How does a small protein grip a surface where aromatic side chains, charged groups and bare loop backbone lie side by side? It has to cover the greasy parts while compensating any polar group it takes away from water. That is the problem posed by our target, the transcriptional regulator WhiB. Every structure and binding effect here is computed, and none is measured.

Here is the target: MDNWRDHAACRHEDPDLFFPIGTTGPAHVQTQHAKAVCGRCSVREECLDWALDTGQGIGIWGGTTEPERRALHRRARSRPRSG

And here is our starting minibinder: SEEEELKRLIREAVRDIINAFRSLPEREDPLIRRALRLLEEFEEGGFDLERVAEIRDALIEVDAKLEGSNGWPIRMVIRFFRRLADKLLQ

The binder meets the target with helix 1, helix 4 and the loop leading into helix 4. Each variant is made from the best design so far and compared with it.

## Variant 1: Both helices

We begin with E12->K, F80->Y and R83->H. In helix 1, E12 touches target I58. In helix 4, F80 lies against target F19, I21 and I58, and R83 forms a salt bridge with target D16.

Predicted binding is reduced, so we keep the starting design. K12 still reaches target I58, but Y80 loses target I21 and H83 has no lasting partner. The missing salt bridge is one plausible cause.

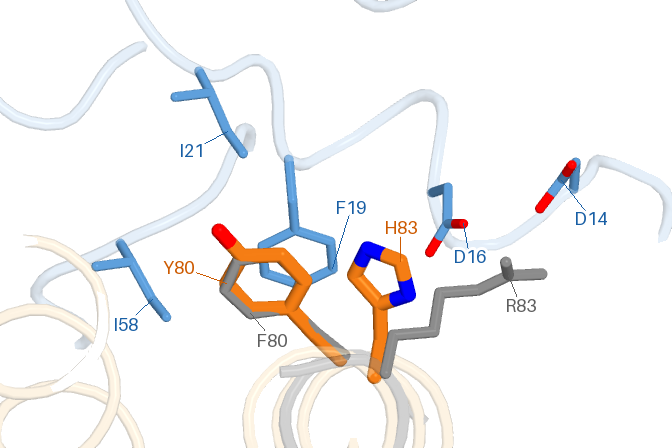
F80->Y and R83->H, with old side chains in gray, new ones in orange, and target residues including D16, F19 and I58 in blue. The close-ups each come from a single predicted structure, whose polar contacts are dashed; the text follows the consensus of the predictions, so the two can differ.

## Variant 2: The start of helix 4

Next come G71->Y and P73->Q. Loop residue G71 has no regular partner, while P73 sits among target W4, R5, W50 and W61.

This is a predicted gain, and we carry both substitutions forward. Y71 and binder N70 now lean on target R5, and Q73 hydrogen-bonds to it while still touching the tryptophans. Engaging that arginine more fully may help, though we cannot divide the credit.

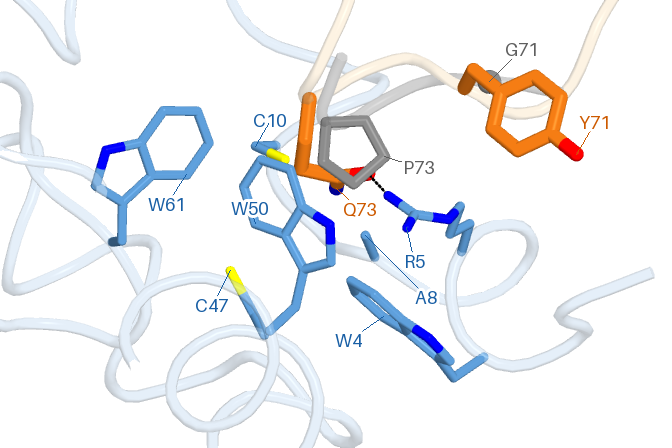
P73->Q and G71->Y beside target W4, R5, W50 and W61.

## Variant 3: Positions 23, 70 and 80

Now take S23->L, N70->S and F80->Y. S23, in helix 1, grazes target W50 and T54. N70 hydrogen-bonds to target D6 and the backbone of D2, and F80 covers target F19, I21 and I58.

The variant underperforms badly in silico. L23 touches target T54, S70 turns to target N3, and Y80 keeps the old partners. Binder W72 loses its hydrogen bond to the target C10 backbone, and Q73 leaves target W50, so disturbed neighbours may be the trouble.

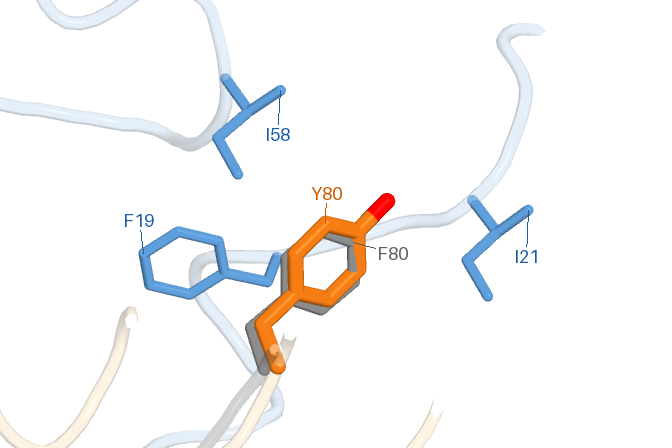
F80->Y against target F19, I21 and I58.

## Variant 4: Exchanging polar and nonpolar

We try D16->V, Q73->V and F80->E. Binder D16, in helix 1, hydrogen-bonds to the backbone of target G57 and I58. Q73 meets the target's tryptophans, and F80 its patch around F19.

The predicted loss is large, and the binder can no longer be placed reliably. Removing hydrogen-bond partners and putting a charge on a greasy patch could each be costly.

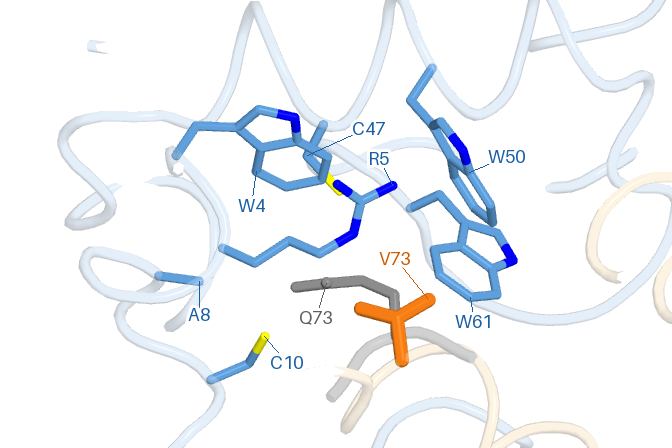
Q73->V with target W4, R5, W50 and W61.

## Variant 5: Tryptophan in, tryptophan out

Here we have E12->W and W72->R. E12 touches target I58, while W72, in helix 4, rests on target C10, R11 and P15 and hydrogen-bonds to the C10 backbone.

Predicted binding is sharply reduced. R72 bonds to the backbone of target C10 and E13 but leaves P15, and W12 only brushes target I58. Hydrogen bonding may be a poor replacement for a broad indole ring.

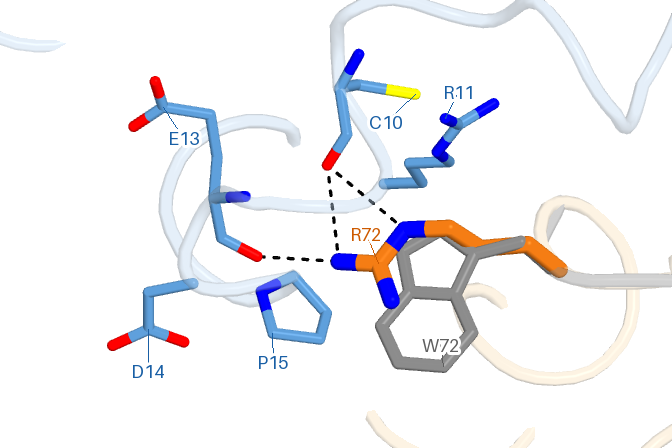
W72->R beside target C10, R11, E13 and P15.

## Variant 6: Proline in the loop

N70->P comes alone. The asparagine touches target R5 and hydrogen-bonds to target D6 and the D2 backbone.

Proline outperforms it in silico, and we keep it. P70 rests on target N3, and its backbone hydrogen-bonds to target R11. Binder L9 now reaches target I21, and Q73 trades its hydrogen bond to target R5 for simple contact. Proline restricts the backbone, so it may hold the loop in a suitable shape.

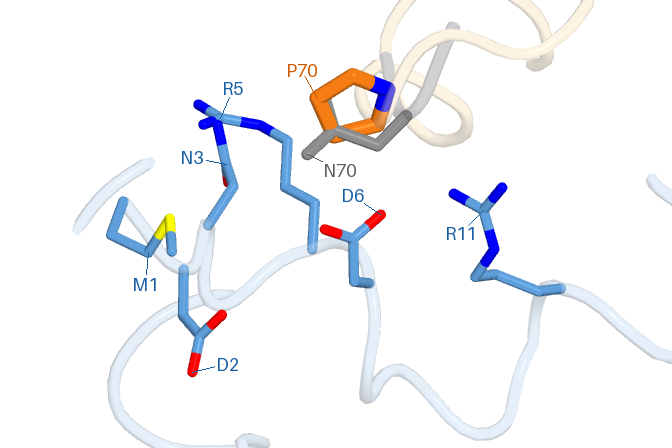
N70->P among target D2, N3, R5, D6 and R11.

## Variant 7: Acids in the loop

Consider P70->E, Y71->D and R83->K. P70 contacts target N3 and R11, Y71 lies on target R5, and R83 pairs with target D16.

We get a large predicted loss. Neither acid settles against the target, despite its nearby arginines, and binder W72 loses its bond to target C10. K83 forms salt bridges with target D14 and D16, so the loop is the likelier cause.

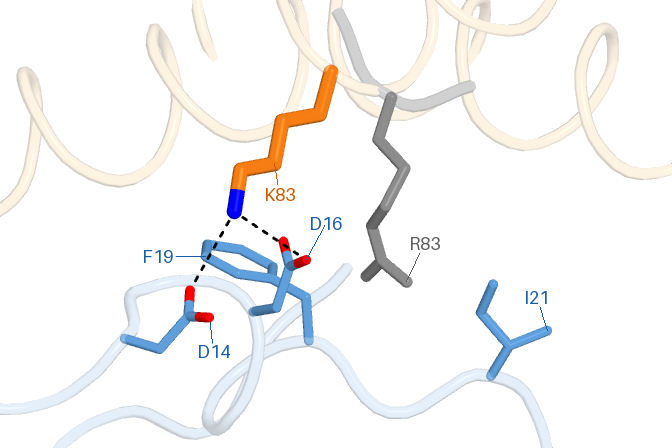
R83->K near target D14, D16 and F19.

## Variant 8: Along helix 4

The substitutions are I74->M and V77->A. I74 touches target W50, and V77 touches target F19 and W61.

This pair underperforms in silico. M74 only skims target W50, A77 hardly reaches target F19, and binder M76 loses F19 too. The fit against these aromatic rings appears to loosen.

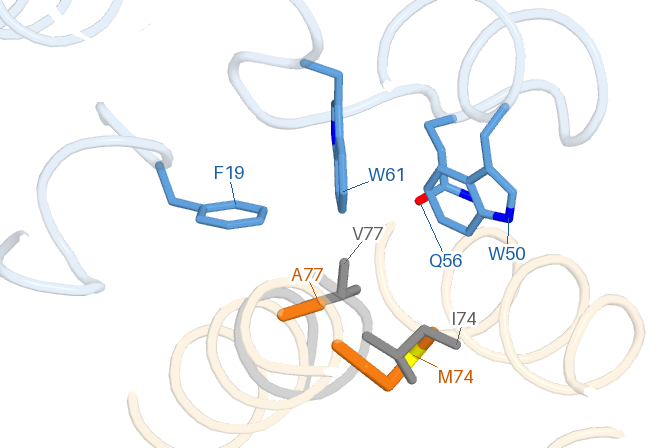
V77->A and I74->M facing target F19, W50 and W61.

## Variant 9: Two aromatic positions

What about Y71->N with F80->Y? Y71 lies along target R5, and F80 against target F19, I21 and I58.

Predicted binding is reduced. N71 hydrogen-bonds to target N3 and R5, and Y80 keeps the same partners, but the bonds from binder P70 to target R11 and from W72 to target C10 disappear. The loop may be responsible, although F80->Y has now featured in three predicted losses, never alone.

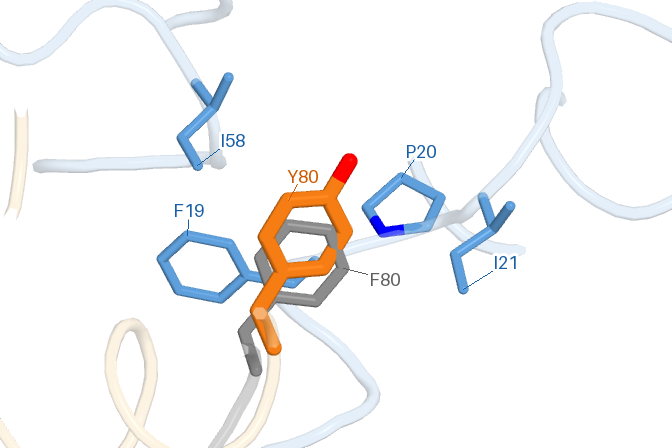
F80->Y beside target F19, P20, I21 and I58.

## Variant 10: Serine in helix 1

D16->S replaces the binder aspartate that rests on target Q56 and bonds to the backbone of G57 and I58.

Predicted binding is essentially unchanged, and aspartate stays. S16 keeps the hydrogen bonds to target Q56 and G57 and lies against I58. A short polar side chain seems sufficient, even without a charge.

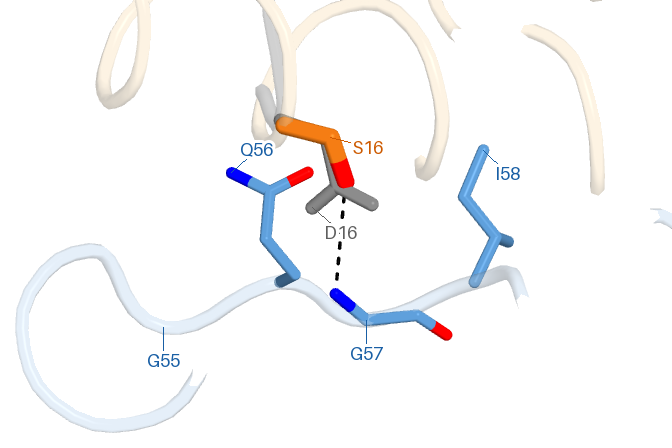
D16->S at the target loop from G55 to I58.

## Variant 11: Positions 71 and 79

Next are Y71->A and R79->L. Y71 covers target R5, while R79, in helix 4, just grazes target P15.

The result is a predicted loss. L79 settles on target P15, but binder W72 loses that contact and its bond to target C10, and A71 scarcely reaches target R5. As with asparagine, removing the ring at 71 may unsettle the region.

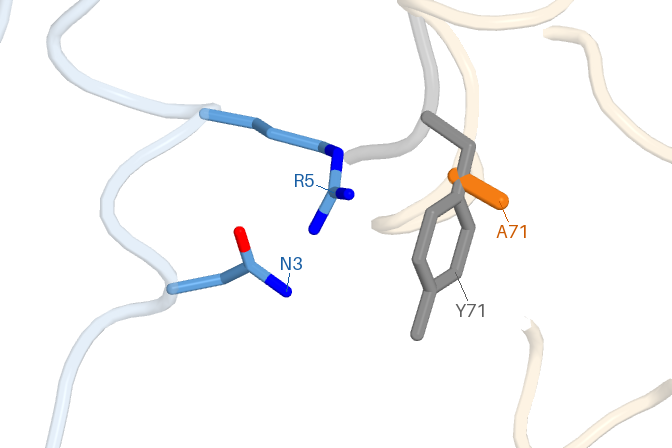
Y71->A beside target N3 and R5.

## Variant 12: Positions 16, 19 and 84

We combine D16->E, N19->H and L84->V. Binder D16 holds the target loop at G57 and I58, and N19, one turn along, bonds to the target T54 backbone. L84, in helix 4, brushes target I21.

Predicted binding is greatly reduced. The binder shifts: V84 meets target I21, but E16 loses the bond to target I58 and H19 disengages. Glutamate's extra carbon and histidine's ring may not match the spacing of the target backbone.

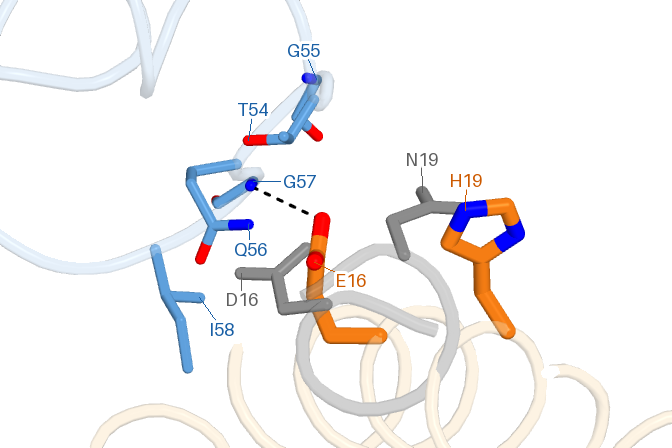
D16->E and N19->H along target T54 to I58.

## Variant 13: Early in helix 1

L9->E replaces a leucine that rests against target I21.

The variant underperforms in silico. E9 makes only glancing contact there, and binder I74 and V77 lose target W50 and F19, respectively. A carboxylate is probably a poor neighbour for isoleucine.

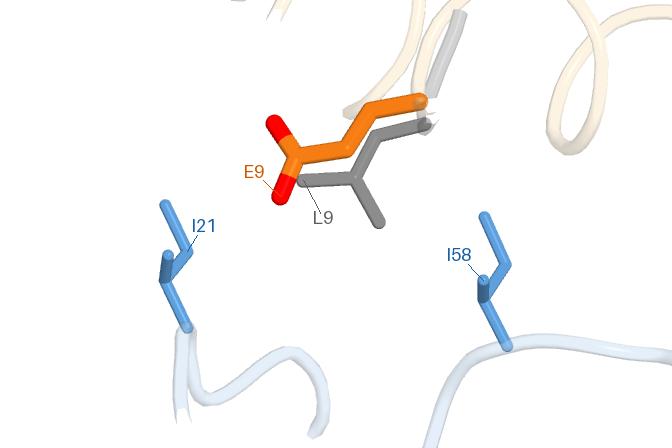
L9->E near target I21 and I58.

## Variant 14: Isoleucine in helix 1

With D16->I, we return to the binder aspartate that bonds to the backbone of target G57 and I58.

The predicted loss is large, and no trustworthy bound arrangement emerges. Since serine is tolerated, lost charge is an unlikely explanation. More likely, this branched side chain crowds the target loop while offering it no hydrogen bond.

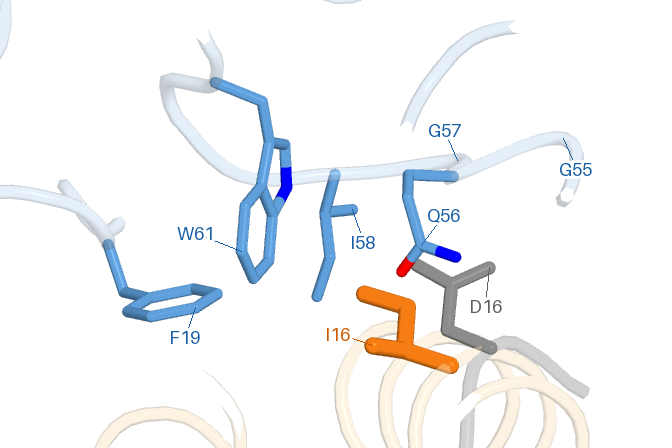
D16->I with target Q56, G57 and I58.

## Variant 15: Three charged positions

Now we make E12->A, R79->K and R83->K. E12 touches target I58, R79 grazes target P15, and R83 pairs with target D16 and bonds to the target F19 backbone.

Predicted binding is improved, and all three are carried forward. K79 lies on target P15, K83 keeps the salt bridge, and A12 hardly meets target I58. Several contacts with target W50 and F19 are lost, so the contacts do not readily explain the gain.

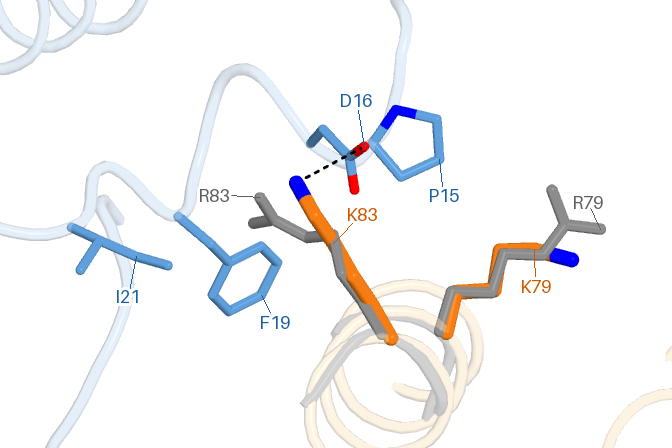
R83->K and R79->K beside target P15, D16 and F19.

## Variant 16: Positions 48 and 77

Take D48->T and V77->L. Loop residue D48 has no regular target partner, and V77 touches target W61.

Predicted binding is about the same, so neither is kept. L77 exchanges target W61 for F19 and I58, perhaps an even trade, while T48 stays uninvolved.

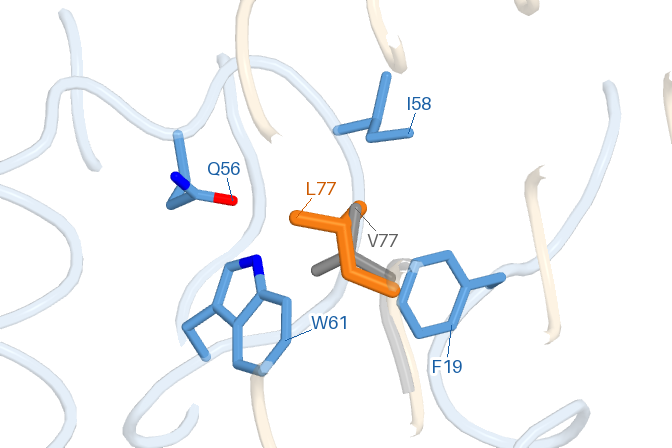
V77->L among target F19, I58 and W61.

## Variant 17: Helix 2

E44->R reverses a charge at a binder position with no lasting hold on the target.

Predicted binding is effectively unchanged, and glutamate stays. R44 finds no partner either, which is presumably why.

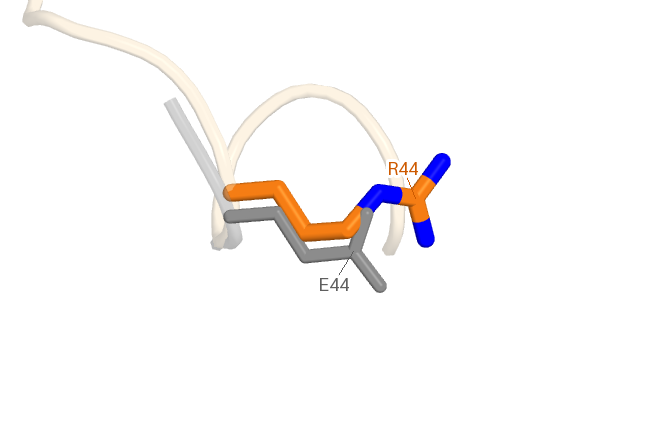
E44->R, with no target residue near enough to show.

## What this target asks of a binder

The best design overall is variant 15, which carries E12->A, N70->P, G71->Y, P73->Q, R79->K and R83->K. It far outperforms the start in silico, and its interface is predicted with confidence.

Its sequence is: SEEEELKRLIRAAVRDIINAFRSLPEREDPLIRRALRLLEEFEEGGFDLERVAEIRDALIEVDAKLEGSPYWQIRMVIKFFRKLADKLLQ

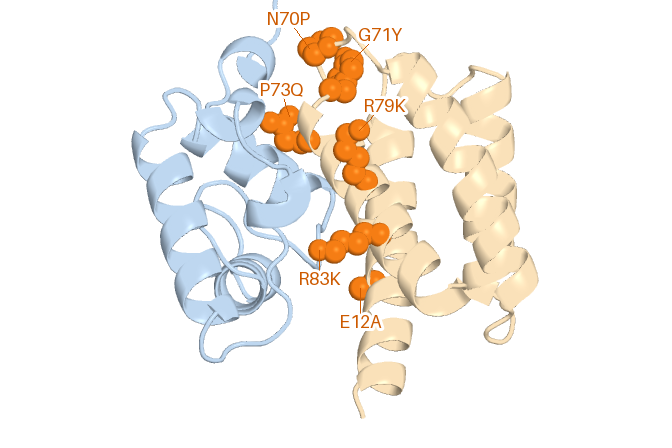
The final complex, with the target in pale blue, the binder in pale orange, and side chains that differ from the start as orange spheres.

On binder helix 1, the predictions favor leucine over an acid at position 9, facing target I21, and a short hydrogen-bonding residue at 16, aspartate or serine, for the target backbone around G57. Binder N19 extends that backbone recognition to target T54. In the binder loop, they favor proline at 70.

The remaining preferences come from combined substitutions, so they are less certain. They point to tyrosine at 71 against target R5, tryptophan at 72 over target C10, R11 and P15, and glutamine at 73 beside the target's tryptophans. Binder M76, V77 and F80 supply a hydrophobic face for target F19, I21, I58 and W61, with leucine also tolerated at 77. Lysine suits 79, on target P15, and a positive charge suits 83, opposite target D16.

The predictions argue against a branched hydrophobic residue at binder position 16 and, more tentatively, against acids at 70, 71 or 80, arginine at 72, alanine at 77 and tyrosine at 80.